Reshaping a nanobody against a TipAS antibiotic-recognition domain

Our starting design was a nanobody seated against the helices of a TipAS antibiotic-recognition domain-containing protein from Bacillota, mainly through its CDR2 loop.

Target sequence: MNDTAMEAQSFNEDMVHFLQEGLSVNTPQVLDRVKEHLSFLESKGHPSTPQDFLNQTEFFITDDYHRNMLEQQQVGYSYYLNKVASNYLSNQ

Starting nanobody: QVQLQESGGGLVQPGGSLRLSCAASGDISSFLAMGWYRQSPGKQRELVATIVRVLFTMHVYSVKGRFTISRENAKNAWYLQMNSLKPEDTGVYYCHAIDEDRRDSWGQGTQVTVSS

Modelled complex:
């Protein structure tokens, strides 16, 4: 869907921006954006738990191709996203 | 492990369009990632576009604004719409999937040639 692709692009851009601004993974604005993203996915019939999100970010770290795609956007992004996912899960 | 088959490659002029298709031999709804890679002459294979499970969205990283990845779960297929093609897009395009057990499958590749 175009709506789902646009929201995913917006999520990705927001997370990269947070990293560029130096926001910590515990910043409420960062965690709220993750909640908004997962809630959006659920509203589109694609339930994604905090554990699912963490598992996906772990895949991004371990798969060279996907890790490199994320790192080309911003150095450190794949690892930042993984730490955000871990902290998000811990706060549930 | 599913079998993957690409189609839709060919020869096209600069500025032209192609639509690549990847057909899977089984259900794709639970795959962790579905993507398109390319290998240009003299270069290493690179990820062009991917759909990942948690985001359930398309991401086109290396060809921003020109290529679009999409999928049809009902047909066990995903696609790469390639617009505004340039000679540097020439290469062999592979579809690739990673299932929920993290086993990967590769297609055999389809040639895309953009000739000036």
């Amino acid at each position: 869907m175009n709506d789902t692709a646009m929201e995913a692009q917006s999520f990705n851009e927001d997370m990269v921006h947070f990293l560029q601004e130096g926001l910590s993974v515990n910043t409420p604005q960062v965690l709220d954006r993750v909640k908004e993203h997962l809630s959006f996915l659920e509203s589109k019939g694609h339930p994604s738990t905090p554990q699912d999100f963490l598992n996906q970010t772990e895949f991004f770290i371990t798969d060279d191709y996907h890790r490199n795609m994320l790192e080309q956007q911003q150095v450190g992004y794949s690892y930042y996203l993984n730490k955000v996912a871990s902290n998000y899960l811990s706060n549930q | 492990q599913v079998q993957l088959q690409e189609s839709g490659g060919g020869l096209v002029q600069p500025g032209g369009s192609l639509r690549l298709s990847c057909a899977a031999s089984g259900d794709i709804s639970s795959f962790l990632a579905m993507g398109w890679y390319r290998q240009s002459p003299g270069k290493q294979r690179e990820l062009v576009a991917t759909i990942v499970r948690v985001l359930f969205t398309m991401h086109v990283y290396s060809v921003k604004g020109r290529f679009t990845i999409s999928r049809e779960n009902a047909k066990n297929a995903w696609y790469l719409q390639m617009n505004s093609l340039k000679p540097e897009d020439t290469g062999v395009y592979y579809c690739h999937a990673i299932d929920e057990d993290r086993r990967d499958s590769w297609g055999q590749g389809t040639q895309v040639t953009v000739s000036s």

Numbering runs sequentially along each chain, not by an antibody scheme. Binder residues 52 to 57 spread over a surface including the target's Phe11, Phe53, Gln56 and Phe60. Binder Thr50 hydrogen-bonded to target His66, while the framework's Tyr37 and Leu47 leaned on target Tyr65. All structures and binding changes here were computed, and none was confirmed by measurement. Each variant was built on the best design so far and compared with it.

We began with Ser30Arg and Phe56Met. Binder Ser30 had no lasting contact, and Phe56 rested on target His46. This variant was predicted to bind more tightly, and both substitutions were kept. Arg30 still lacked a partner, while Met56 lay against target Ala8. That relocation may have helped, but the two effects could not be separated.

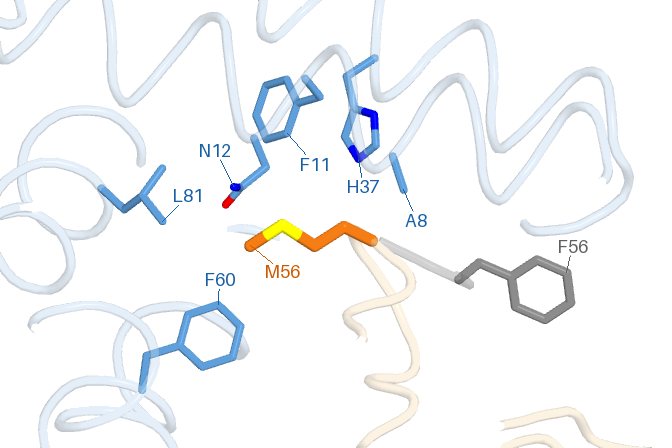
Phe56Met near target Ala8, Asn12 and Phe60, with the old binder laid onto the new pose, the old side chain gray, the new one orange and target residues blue. Only one of the repeated predictions is pictured each time, with dashes for its possible hydrogen bonds; only those that persist from model to model count as bonds in the text.

Next came Arg102Phe, in CDR3, where the arginine lay against target Phe59. According to the model, it decreased binding, so arginine stayed. The new ring met the same Phe59, and binder Arg53 gained contact with target Asp52. These contacts did not explain the loss.

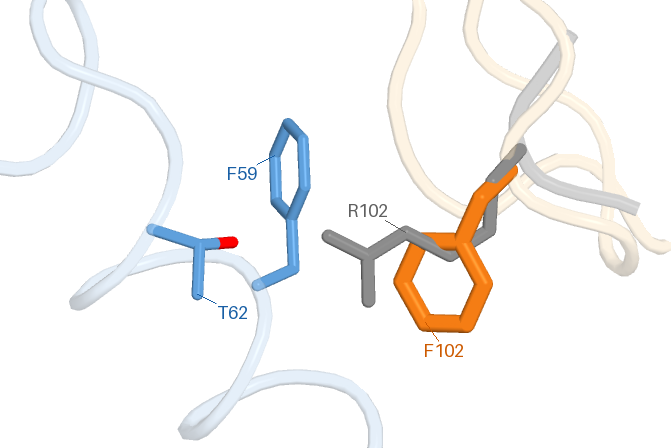
Arg102Phe beside target Phe59 and Thr62.

Ala33Leu, Thr50Asp and Leu55Trp came together. Binder Ala33 touched target Phe59, Thr50 bonded to target His66, and Leu55 by now had no consistent partner. Predicted binding deteriorated sharply, and the variant was dropped. It could not be placed reliably on the target, so crowding by larger side chains or burial of a charge were only guesses at the cause.

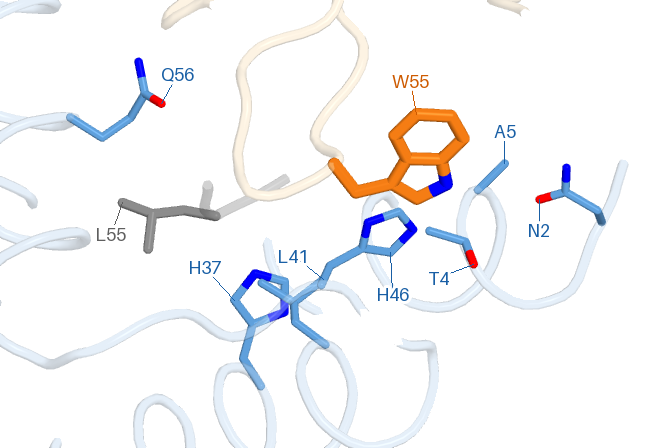
Leu55Trp near target Thr4, His37 and Leu41, with the variant laid onto the earlier design's pose.

Another variant combined Leu55Asn, Met58Leu and Arg102Trp. Binder Leu55 was unengaged, while Met58 and Arg102 touched the target's Met69 and Phe59, respectively. Given these substitutions, the model expected diminished binding, and none was kept. Asn55 reached target Thr4, Leu58 added target Leu70, and Trp102 stayed on Phe59. However, binder Val54 lost its backbone hydrogen bond to target Gln56, which may have outweighed the added packing.

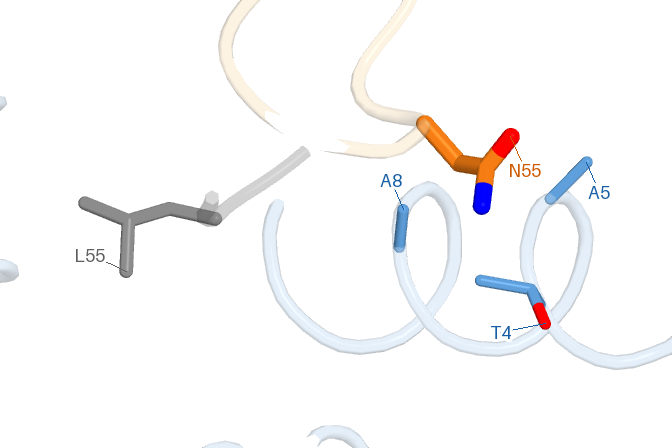
Leu55Asn near target Thr4, Ala5 and Ala8, with the old binder laid onto the new pose.

Val54Leu and Ile98Val followed. Binder Val54 made that backbone bond to target Gln56, and Ile98 sat against target Phe59. The variant was predicted to bind more tightly and became the best design so far. Leu54 kept the bond, added another to target His37, and nestled against the target's Asp52, Phe53 and Gln56. Val98 stayed on Phe59, and the backbone of binder Glu100 bonded to target Asn55. Leucine's longer reach plausibly filled the site better, although it was not tested alone.

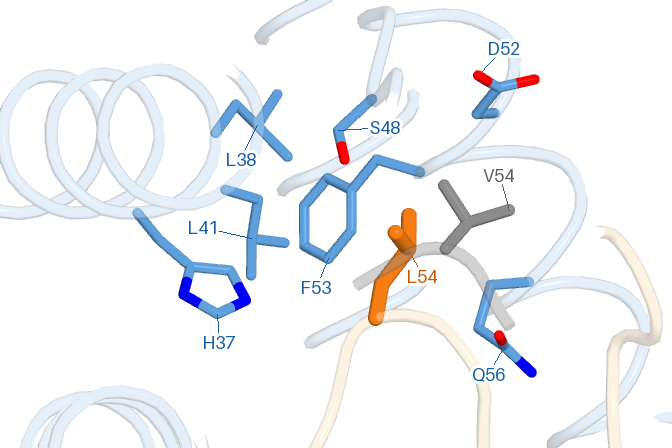
Val54Leu among target His37, Asp52, Phe53 and Gln56.

Leu54Ser and Leu55Ile changed that leucine and its neighbor, which now touched the target's Phe11 and Phe60. In the model, the pair greatly decreased binding, and both leucines stayed. Ser54 only grazed target Leu41, and Ile55 only grazed target Leu41 and His46. Binder Leu32, Arg53 and Met56 also lost contacts, suggesting that the loop had lost its hydrophobic footing.

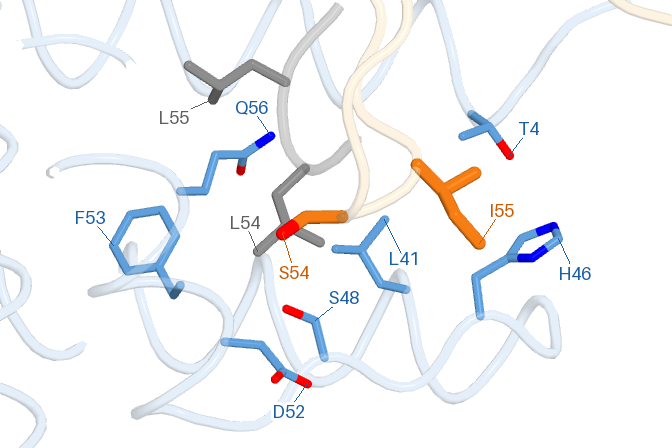
Leu54Ser and Leu55Ile near target Leu41, His46 and Gln56.

Leu54Asn was then paired with Glu100His, replacing the leucine bonded to target His37 and Gln56 and the glutamate bonded to target Asn55. Computed binding deteriorated greatly, and neither was retained. Asn54 merely brushed target Leu41, and His100 found no regular partner. A salt bridge from binder Arg30 to target Asp52 also disappeared. Asparagine is close to leucine in size, so its polarity may have suited this site poorly.

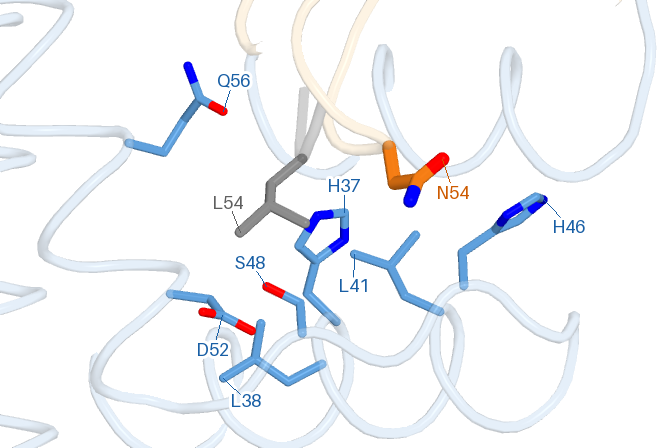
Leu54Asn near target His37, Leu41 and Gln56.

Thr50Gln and Arg53His came next. Binder Thr50 bonded to target His66, while Arg53 formed a salt bridge with target Asp52 and hydrogen bonds with target Pro47 and Gln56. The model expected much diminished binding, so the pair was discarded. The hydrogen bonds survived and His53 touched target His46, but the salt bridge vanished, as one would expect for a mostly neutral histidine. Packing against the target's Tyr65, Met69 and Leu70 also suffered, perhaps because the longer glutamine pushed that edge away.

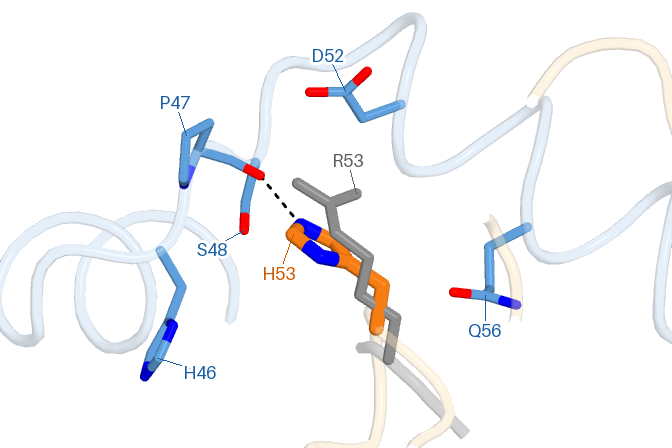
Arg53His beside target His46, Pro47 and Asp52.

Arg30His, Thr50Pro and Leu54Gly altered the binder's links to target Asp52, His66 and the His37–Gln56 site, respectively. This variant was predicted to bind far more loosely and was set aside. His30 lost the salt bridge, Pro50 touched target Met69 instead of His66, and Gly54 scarcely reached target Ala8 and Leu41. Binder Arg71 gained a hydrogen bond to target His46, apparently too little to replace a charge, a hydroxyl and a hydrophobic side chain.

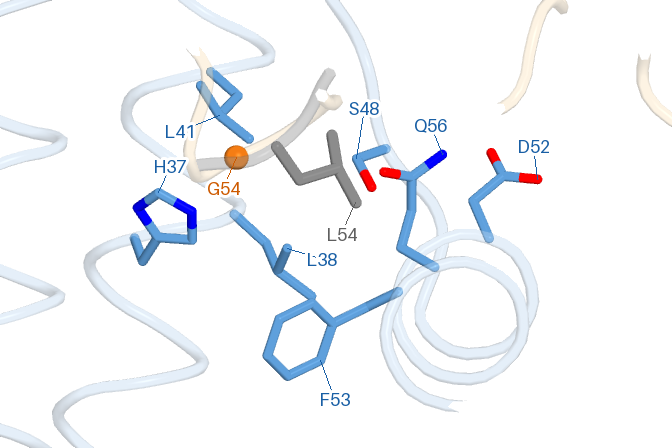
Leu54Gly among target His37, Leu41, Phe53 and Gln56.

Then came Leu32Val, Val52Ile and Met58Tyr. Binder Leu32 lay against target Gln56 and Phe59, with a backbone bond to the former. Val52 touched target Phe60, and Met58 touched target Met69 and Leu70. According to the model, binding decreased greatly, and nothing was carried forward. Ile52 added contacts with target Gln56 and His66, but Val32 kept only Phe59, and Tyr58 made no lasting contact. Shape probably mattered here as well as hydrophobicity.

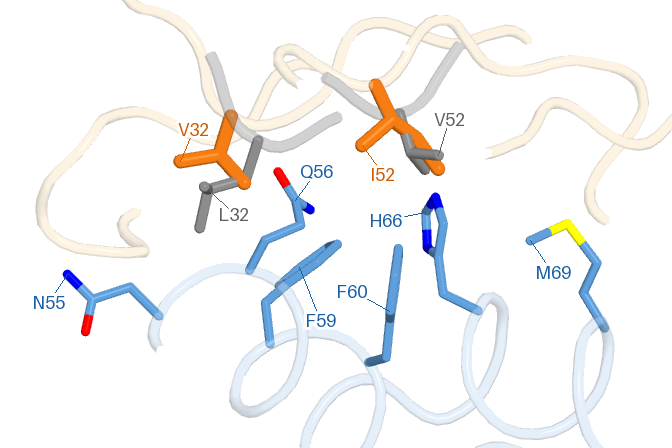
Val52Ile and Leu32Val near target Gln56, Phe59, Phe60 and His66.

Arg30His returned with Val52Ala, changing the binder's partners for target Asp52 and Phe60. Predicted binding deteriorated, leaving the best design so far unchanged. Ala52 still reached Phe60, but His30 made no salt bridge, and binder Leu32 and Glu100 lost contacts. The missing charge was a plausible cause, though the smaller alanine could have contributed.

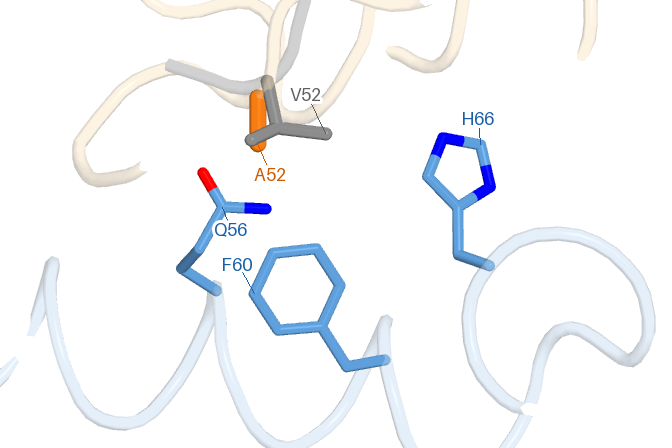
Val52Ala beside target Gln56, Phe60 and His66.

Leu55Gly was tried alone, removing a side chain that rested on target Phe11 and Phe60. Given this substitution, the model expected improved binding, and glycine was adopted. Gly55 only skimmed target Ala8, and binder Leu32 and Glu100 lost contacts here too, so the contacts did not explain the gain. Glycine permits backbone angles that other residues resist, and it may have relaxed the loop.

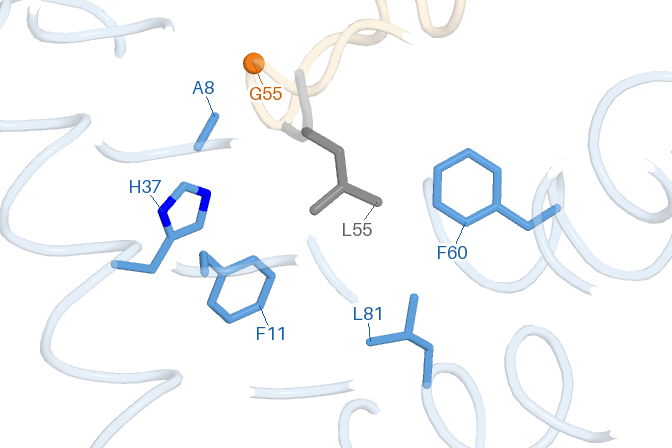
Leu55Gly near target Ala8, Phe11 and Phe60.

Arg30Ser and Met58Leu replaced the arginine paired with target Asp52 and the methionine lying across target Met69 and Leu70. The variant was predicted to bind much more loosely and was dropped. Leu58 added target Phe60, and binder Leu54 gained packing, but the salt bridge went, along with hydrogen bonds from binder Leu32 and Arg53. Extra nonpolar contact seemed a poor exchange for that polar network.

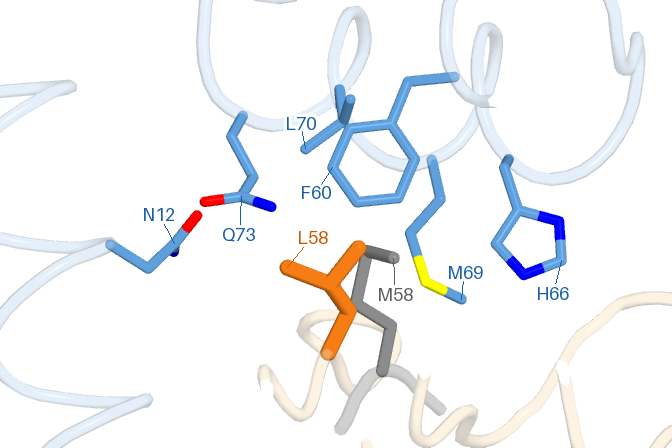
Met58Leu among target Phe60, Met69 and Leu70.

Thr50Val exchanged a hydroxyl for a methyl on the binder residue that touched and hydrogen-bonded to target His66. In the model, this greatly decreased binding, so threonine stayed. Valine, nearly identical in shape, still touched His66 but could not bond to it. With no other contact changing, this was good reason to infer that the hydrogen bond mattered.

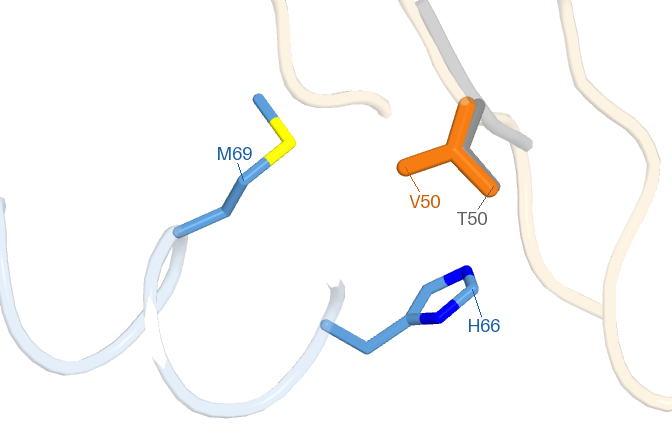
Thr50Val beside target His66 and Met69.

Ala33Ser, Val52Tyr and Met58Ala were tried together. Binder Ala33 touched target Phe59, Val52 touched target Gln56 and Phe60, and Met58 covered target Met69 and Leu70. Predicted binding remained comparable, and the variant was not adopted. Ala58 kept only Met69, while Tyr52 extended to Leu70. Both Ser33 and Tyr52 hydrogen-bonded to target His66 as binder Thr50 lost that bond. It looked like compensation, with neighbors taking over each other's jobs.

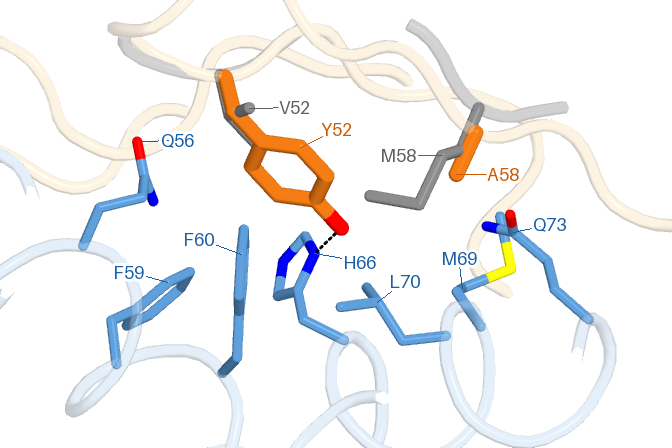
Val52Tyr and Met58Ala near target Phe60, His66, Met69 and Leu70.

Val52Ile then appeared alone, adding a carbon to the side chain against target Gln56 and Phe60. The model expected greatly diminished binding, and valine was retained. Isoleucine touched the same residues, but binder Leu54 lost its backbone bond to Gln56. Size and that bond could not be the whole story, since the tyrosine variant was bulkier here and lost it too. Perhaps a larger residue needed accommodating changes nearby.

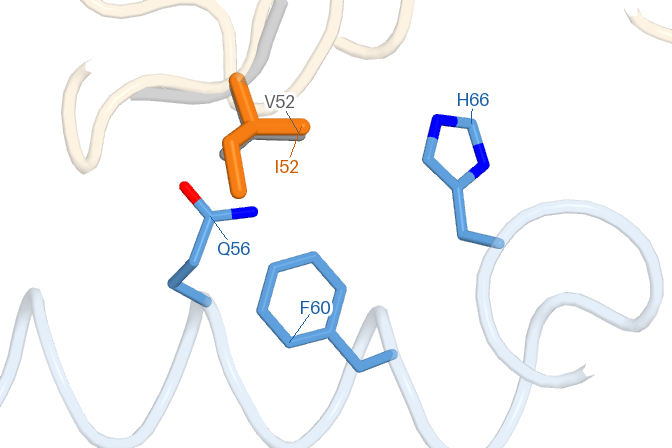
Val52Ile beside target Gln56, Phe60 and His66.

Leu32Ser and Arg102Asn followed. Binder Leu32 touched target Phe59 and bonded through its backbone to target Gln56, while Arg102 now formed a salt bridge with target Glu58. This variant was predicted to bind far more loosely and was discarded. Ser32 kept Phe59 but lost the bond, and Asn102 only brushed Phe59. Binder Arg53 and Leu54 also lost hydrogen bonds, suggesting a disturbance that spread into CDR2.

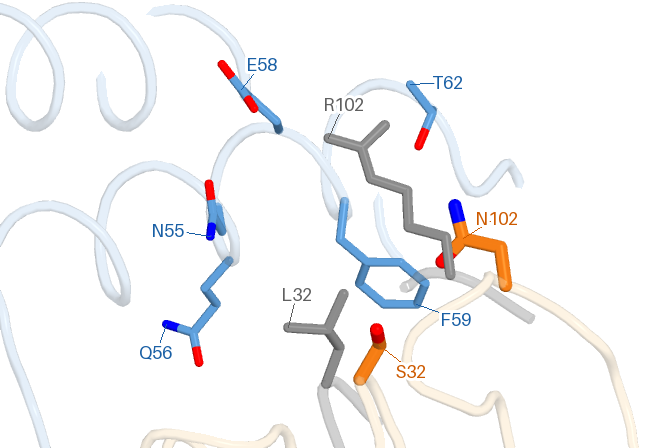
Leu32Ser and Arg102Asn near target Gln56, Glu58 and Phe59.

Another variant joined Met34Leu, Met56Phe and Arg102Phe. Binder Met34 had no regular target partner, Met56 touched target Asn12 and Phe60, and Arg102 paired with target Glu58. According to the model, binding increased, and all three were kept. Leu34 remained out of contact, Phe56 spread across the target's Ala8, Gln9, Asn12, Phe60 and Leu70, and Phe102 lay along the target's Glu58, Phe59 and Thr62. The broad ring at 56 may have filled its site better, but no substitution could claim the gain alone.

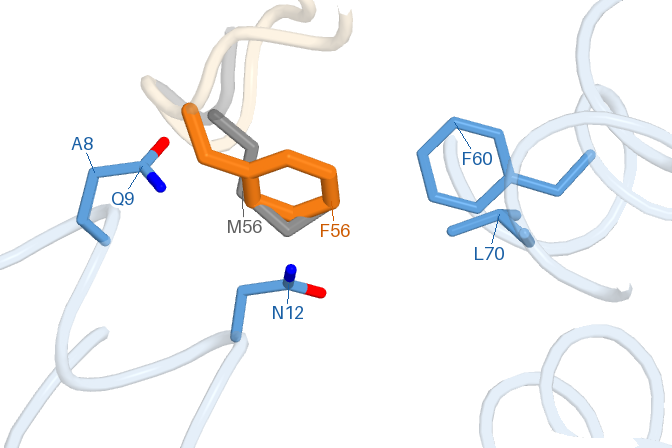
Met56Phe among target Ala8, Gln9, Asn12, Phe60 and Leu70.

Phe102Asp put a small acid in place of the ring lying on target Glu58, Phe59 and Thr62. Computed binding remained comparable, and phenylalanine stayed. Asp102 hardly reached Phe59, which suggested that the ring's packing had contributed little.

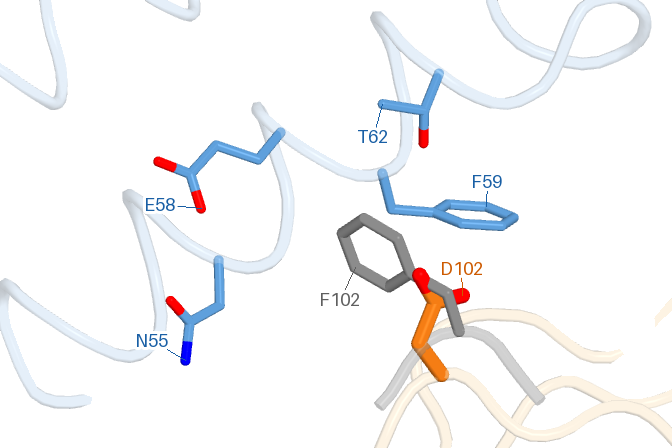
Phe102Asp near target Glu58, Phe59 and Thr62.

The best design overall carried Ser30Arg, Met34Leu, Val54Leu, Leu55Gly, Ile98Val and Arg102Phe, with position 56 back at its original phenylalanine. Its interface was modelled with confidence, and it was predicted to bind far better than the start.

Final nanobody: QVQLQESGGGLVQPGGSLRLSCAASGDISRFLALGWYRQSPGKQRELVATIVRLGFTMHVYSVKGRFTISRENAKNAWYLQMNSLKPEDTGVYYCHAVDEDFRDSWGQGTQVTVSS

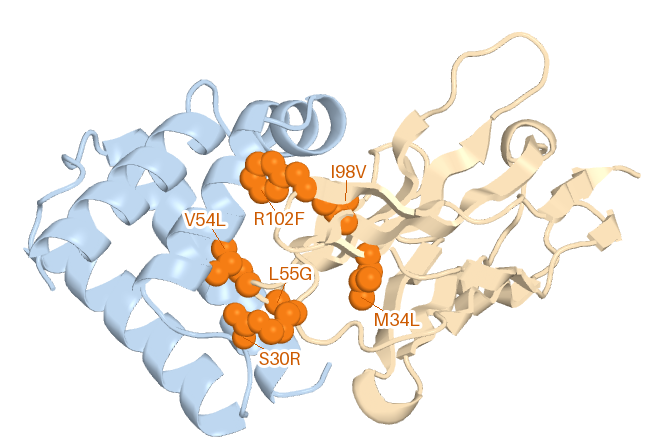
The whole final complex, with the target pale blue, the binder pale orange and side chains that differ from the start as orange spheres.

So what did this target want from a binder? The predictions favored a hydrogen-bond partner for target His66, supplied by binder Thr50, and backbone bonds from binder positions 32, 53 and 54 to target Gln56. They also favored arginines at binder positions 30 and 53 facing target Asp52, and leucines at 32 and 54, although that evidence came from combined substitutions. Around the target's Phe60, Met69 and Leu70, the preferred binder offered fitted hydrophobic side chains: compact Val52, aromatic Phe56 and flexible Met58.

Glycine was favored at binder position 55 despite making little contact, while position 102 showed no consistent preference. The predictions argued against removing the hydroxyl at 50 or enlarging Val52 without compensation, and against variants with polar or tiny residues at 54. They also gave little reward to extra packing that came at the cost of the polar network around target Asp52 and Gln56.